Researcher: How can one small protein cover greasy side chains while also satisfying the charges and exposed backbone around them? That is the problem at this site on RNA polymerase sigma factor SigS from Cytophagales.

The target sequence is MSFEKDFIKTIQEKSGIINSICSAYFPKLDDFKDARQDVILQLWRSFPTFRSESKISTWIYKVALNTIIAKSKKVQKHKLNEPISQAHIDQISSSTDLLADGTQEFTWLVSKLDDCDKGIFMLLVEGYTNKEIALILNLTATNVSTRLNRLKNKLKDRYLNEYK

The starting 76-residue minibinder is MTMDEVFEVALKIAKKIVGDDEEEQKEMEKKMRRVYENVKDWSDDDDDDDWDAEFLYIILAFNLKRFELRNKLAKQ

A model of the two together, with the target as the first chain:
Amino acid sequence: MSFEKDFIKTIQEKSGIINSICSAYFPKLDDFKDARQDVILQLWRSFPTFRSESKISTWIYKVALNTIIAKSKKVQKHKLNEPISQAHIDQISSSTDLLADGTQEFTWLVSKLDDCDKGIFMLLVEGYTNKEIALILNLTATNVSTRLNRLKNKLKDRYLNEYK
Amino acid sequence: MTMDEVFEVALKIAKKIVGDDEEEQKEMEKKMRRVYENVKDWSDDDDDDDWDAEFLYIILAFNLKRFELRNKLAKQ
């Protein structure tokens, strides 16, 4: 199988991961498409050296998140912490409605996170350990743990205030 | 609810979302179990067990929503 054909197969098999990351940062379709193209380009550039490293999904998360975080810094001055994907959430809708109320408040909190904490949260949701998150994002495990503890405490405080 | 009970409820919901495809069920369960074990390991440092269970519930809810979104976008 040619090098190019192997890459294309990889992107097709893992397009769900790529799309999920891009949509979390860029809910508007044109921005999403631009981000996705940038991610695929960076994956192509790193594909020759990736094969000496670990799992393919970890490589994709690393490249995609670092590309997206750099790109979102250029856009964030005009896009405040507004929740914007309510229509997309509603389309996903009924099979996960049992969980929807808790995730609305967590989505609001996540919209307030800086790009690094948002990346940490997404990796936590995917099941990466604190050590793996640190490796992917070039942080220390202690920094990841501190940031995650801060996130958990912010959400706890929000829950306590709403029930009182 | 305990964290174990939260995981079992979330797994039941995930199986309804995935449907009868055994390979997809196994893949989703594998991902959810990774989330559960990581959050469980990370959450042992205080004694607010109710909040720990609720936090796991929130994280698993996000995991399920991201799984559904990835599947929809991959099929386009």

Modeller: The structures and binding effects, however plausible, are computed rather than measured. Each trial makes substitutions in the parent sequence, the best binder so far, and only an improvement replaces it.

Researcher: If W42M and D52N go in, is the complex more or less stable?

Modeller: More stable, by prediction, so both carry forward. In helix 2, Met42 keeps the tryptophan's contacts with target Leu148 and Lys152 and adds Leu124, perhaps through flexibility. In helix 3, Asn52 trades a salt bridge to that lysine for a hydrogen bond. Either could be responsible.

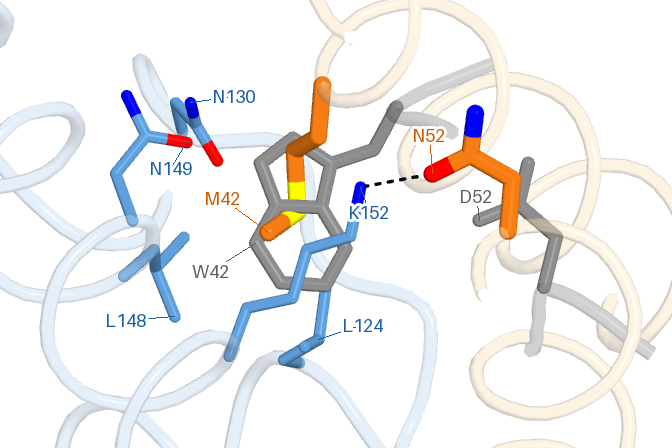
W42M and D52N near target Leu124, Leu148 and Lys152, with old side chains gray, new ones orange and target residues blue. Only one of the repeated predictions is pictured each time, with dashes for its possible hydrogen bonds; the text counts only contacts that most of the models share.

Researcher: How does R66H with L69F stack up against the parent sequence?

Modeller: Roughly level in predicted binding, so neither stays. In helix 3, His66 still touches and hydrogen-bonds to target Ser20, though arginine's bond to its backbone goes. Binder residue 69 switches from that serine to target Ile92.

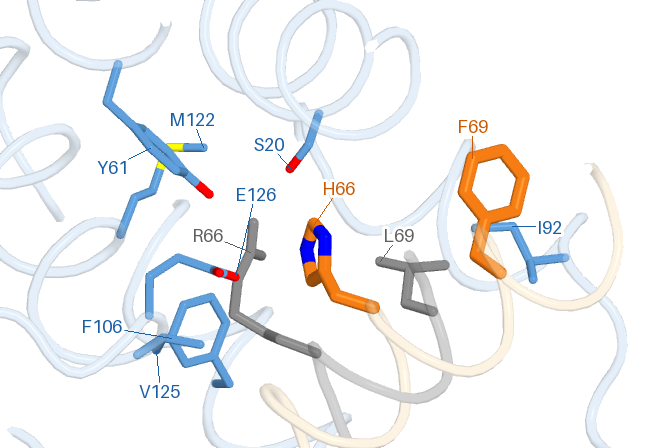
R66H and L69F near target Ser20 and Ile92.

Researcher: Do S43T and F55W make this a better binder?

Modeller: Yes, the prediction says, and both are kept. Trp55 in helix 3 retains target Lys152 and Leu155 and reaches Leu151, while Thr43, in a loop, makes no lasting contact. The larger ring may fill the space better, though its effect isn't isolated.

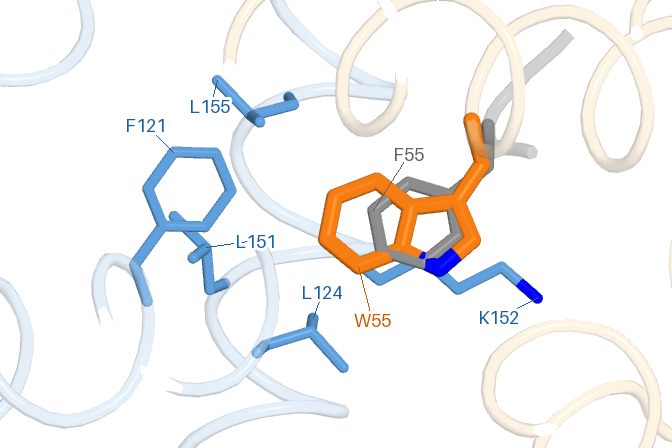
F55W beside target Leu151, Lys152 and Leu155.

Researcher: How would binding shift with N38P and F62H?

Modeller: It is predicted to weaken greatly. Pro38 loses asparagine's hydrogen bond to the target's Gly127 backbone and may distort helix 2. In helix 3, His62 loses target Val110 and sets a polar ring against Phe106, Phe121 and Val125, probably a poor match.

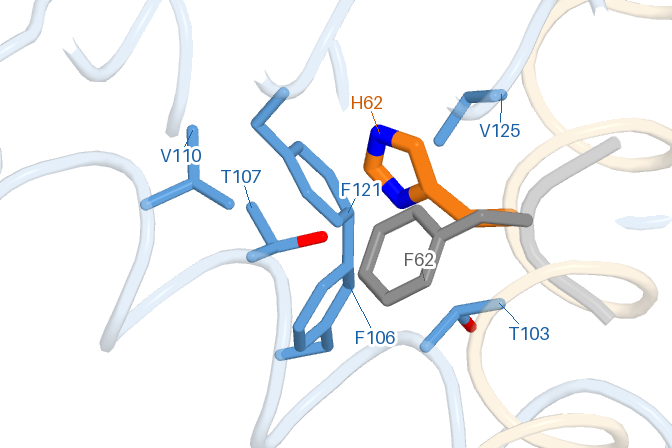
F62H among target Phe106, Val110, Phe121 and Val125.

Researcher: What do W51Y and L69T do to affinity?

Modeller: They sharply reduce predicted affinity. In helix 3, Tyr51 gains a hydrogen bond to the target's Lys152 backbone but loses Leu155, and Thr69 lets go of target Ser20. The new bond apparently cannot repay the lost packing.

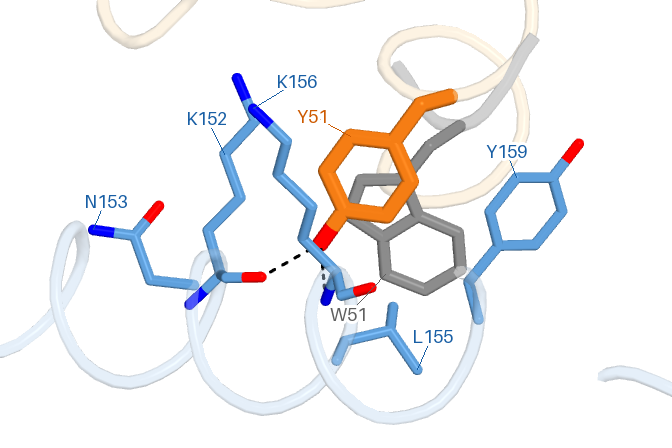
W51Y near target Lys152 and Leu155, with the old binder laid onto the new pose.

Researcher: Quick check on V35A, R70L and L73F: gain, loss or wash?

Modeller: A large predicted loss. Binder position 35, in helix 2, stays peripheral. In helix 3, Leu70 forfeits the salt bridge to target Glu126, and Phe73 only grazes target Asn19, where leucine sat closely. The binder also shifts, blurring the blame.

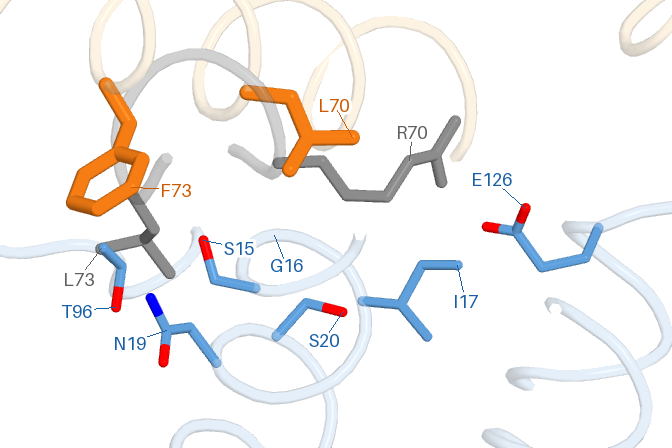
R70L and L73F near target Gly16, Asn19 and Glu126.

Researcher: With R66I and L73F, would the complex be more or less stable?

Modeller: Less stable, as modelled. Isoleucine cannot supply Arg66's hydrogen bonds to target Ser20. Phe73 still meets target Asn19, but loses the backbone hydrogen bond to it and the contact with Ser20.

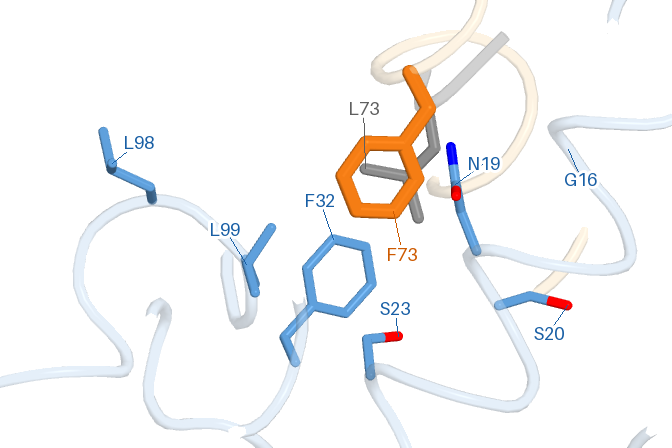
L73F beside target Asn19 and Ser20.

Researcher: Where do E54I, K65A and R66E stand against the parent sequence?

Modeller: Behind it in predicted binding. Along helix 3, Ile54 keeps target Tyr159 and Ala65 meets target Ile92. Glu66 hydrogen-bonds to target Ser20 and His88 but lacks arginine's packing against Ser20 and Met122, so hydrogen bonds alone may not suffice.

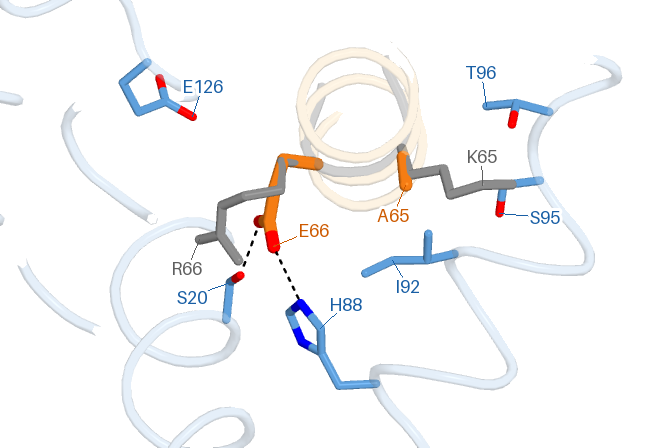
R66E and K65A near target Ser20, His88 and Ile92, with the old binder laid onto the new pose.

Researcher: Do L73A and Q76L improve the binder?

Modeller: No, it is predicted to be much worse. Ala73 loses target Asn19 and Ser20, and the binder moves, suggesting that leucine steadies this end. The binder's terminal residue 76 finds no steady partner either way.

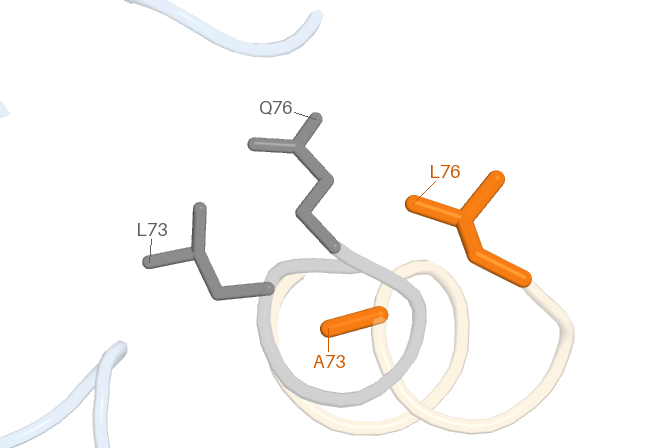
L73A and Q76L, with the old binder laid onto the new pose and no target residue near enough to draw.

Researcher: How would binding respond to N38R and R66Y?

Modeller: It is expected to weaken. Arg38 exchanges a hydrogen bond with target Gly127 for bonds to Tyr128 and Asn130. Tyr66 lies against target Phe106, Met122 and Val125 but abandons Ser20, which may outweigh the new contacts.

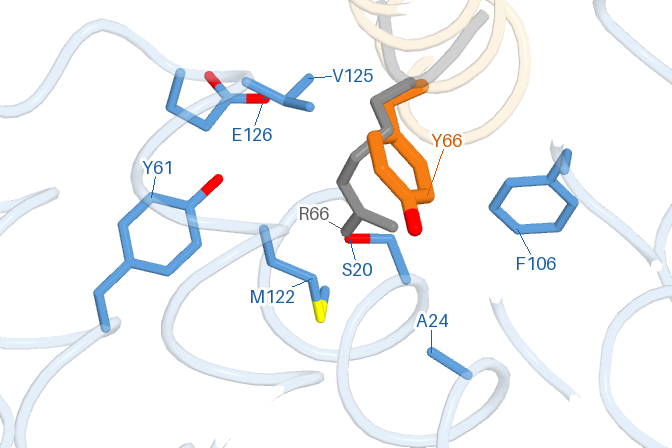
R66Y among target Ser20, Phe106, Met122 and Val125.

Researcher: What happens to affinity with A61L and L73M?

Modeller: Predicted affinity is about unchanged, so neither is kept. Leu61 in helix 3 newly reaches target Leu99. Met73 preserves leucine's contacts with target Asn19 and Ser20 and adds Ser23, so a flexible hydrophobic chain seems acceptable there.

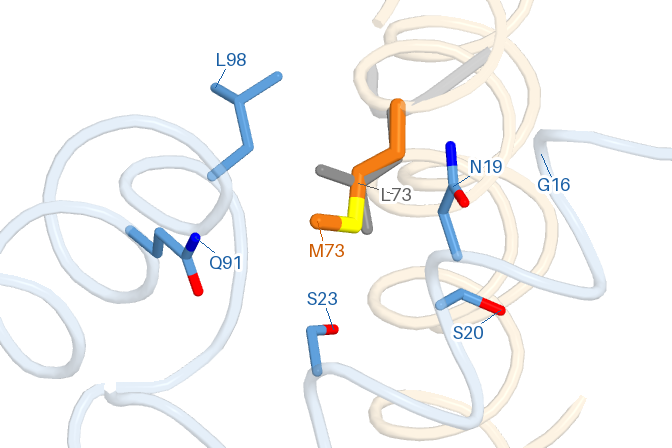
L73M beside target Asn19, Ser20 and Ser23.

Researcher: R34W, V35M and N38L: gain, loss or wash?

Modeller: A heavy loss, as computed. All three helix 2 replacements touch the target's Leu124 to Thr129 stretch, but the binder loses Arg34's salt bridge to target Glu132, and the hydrogen bonds from positions 34 and 38 to target Gly127. That exposed backbone probably prefers polar partners.

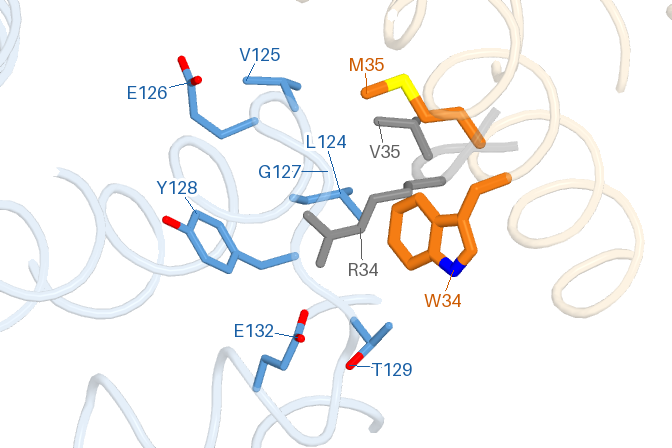
R34W and V35M near target Val125, Gly127 and Glu132.

Researcher: Would R70Q and A74L leave the complex more or less stable?

Modeller: Less stable, by prediction. Neutral Gln70 keeps target Gly16 but loses Ile17 and the Glu126 salt bridge, suggesting that charge and reach matter. Binder position 74, in helix 3, remains marginal.

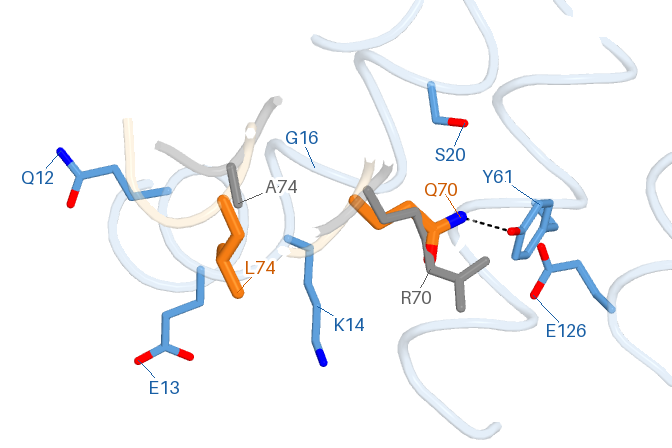
R70Q and A74L near target Gly16 and Glu126.

Researcher: How does K65Q with R66L compare with the parent sequence?

Modeller: It falls behind in modelled binding. Gln65 gains contact with target Ile92 and a hydrogen bond to Thr103, but Leu66 gives up target Ser20 and Met122, plausibly the greater cost.

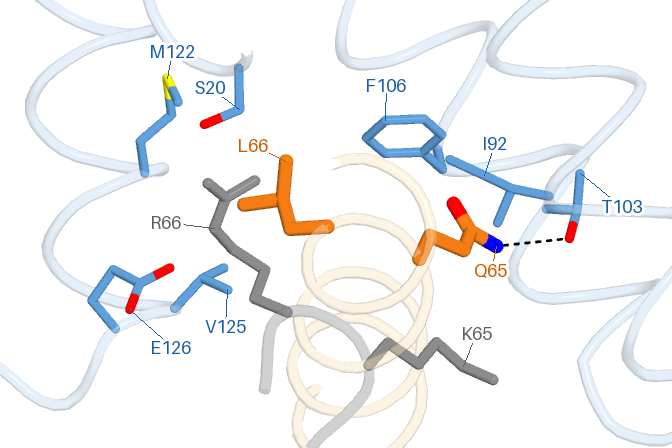
R66L and K65Q near target Ser20, Ile92 and Thr103.

Researcher: Do R66G and R70V make a better binder?

Modeller: No, a worse one, the prediction says. Both positions disengage, losing the bonds to target Ser20 and Glu126. Glycine and valine also generally suit helices less well than arginine.

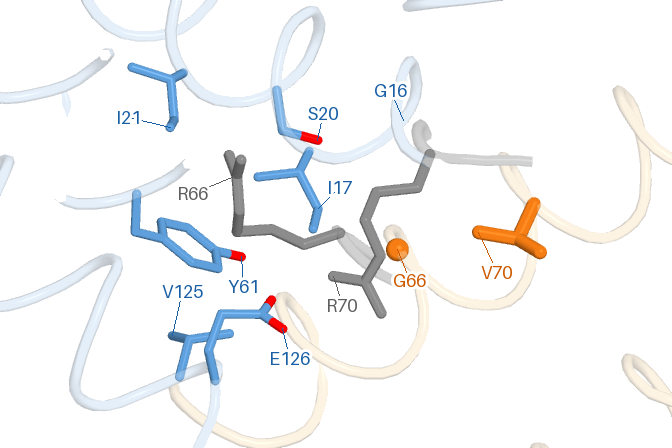
R66G and R70V near target Gly16, Ser20 and Glu126.

Researcher: How would binding change with W51L and N52Y?

Modeller: It is expected to weaken substantially. Leu51 keeps target Lys156 and Tyr159 but loses Lys152 and Leu155, while Tyr52 drops the hydrogen bond to target Lys152. The binder repositions, perhaps for want of tryptophan's broad ring.

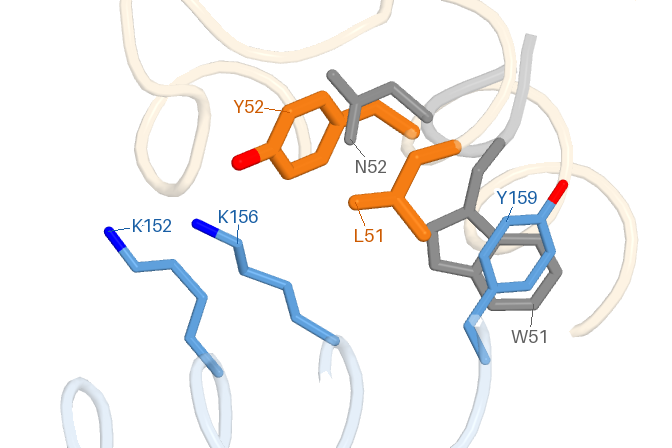
W51L and N52Y near target Lys152, Lys156 and Tyr159, with the old binder laid onto the new pose.

Researcher: What do V9K, E54K and I59V do to affinity?

Modeller: They raise predicted affinity, and all carry forward. Binder position 9, in helix 1, still has no steady contact. Lys54 keeps target Tyr159 and adds Phe106, perhaps using its long hydrocarbon stem. The smaller Val59 releases target Phe121 but holds Leu124 and Val125. Elsewhere, binder Asp47 pairs with target Lys156, while binder Asn52 loses its hydrogen bond. These contacts don't single out a cause.

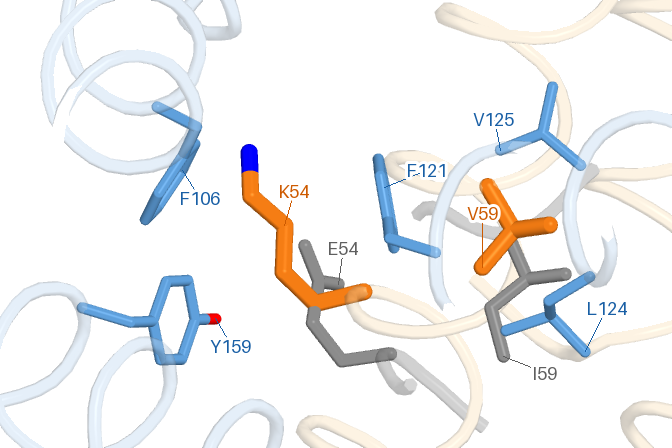
I59V and E54K near target Phe106, Leu124, Val125 and Tyr159.

Researcher: And R66Q with L73E: gain, loss or wash?

Modeller: A predicted loss. Gln66 keeps a hydrogen bond to target Ser20 but loses arginine's packing and its salt bridge to target Glu126. Glu73 hydrogen-bonds to target Asn19 yet no longer covers Ser20.

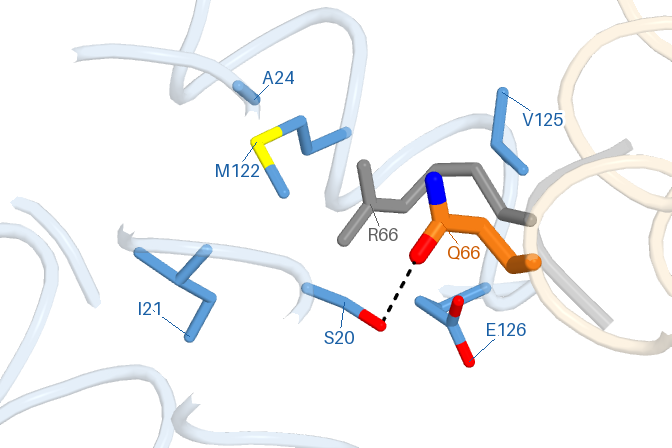
R66Q near target Ser20, Met122 and Glu126.

Researcher: Which design is best overall?

Modeller: The one carrying V9K, W42M, S43T, D52N, E54K, F55W and I59V. It is predicted to bind far better than the start, with a confidently modelled interface.

Its sequence is MTMDEVFEKALKIAKKIVGDDEEEQKEMEKKMRRVYENVKDMTDDDDDDDWNAKWLYIVLAFNLKRFELRNKLAKQ

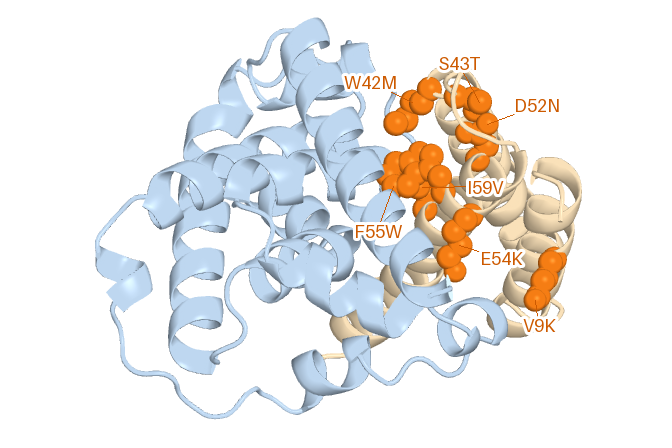
The final complex, with the target pale blue, the binder pale orange and side chains that differ from the start as orange spheres.

Researcher: So what does this target want from a binder?

Modeller: The predictions favor large aromatics along helix 3: Trp51 and Trp55 against target Lys152 and Leu155, and Phe62 among target Phe106, Val110 and Phe121. Binder Met42 and Val59 cover target Leu124, and binder Lys54 lies against target Phe106 and Tyr159.

Around that core, they favor polar partners: binder Arg34 and Asn38 by the target's Gly127 loop, and binder Arg66 and Arg70 by target Ser20 and Glu126. Histidine seems tolerable at binder position 66, where it both touches and hydrogen-bonds to the serine. Position 73 suits leucine or methionine.

Because the substitutions come in groups, these preferences are inferences. The predictions argue against shrinking the binder's Trp51 or Leu73, putting a polar ring in the core or proline in helix 2, and trading the surrounding hydrogen bonds and salt bridges for hydrophobic bulk.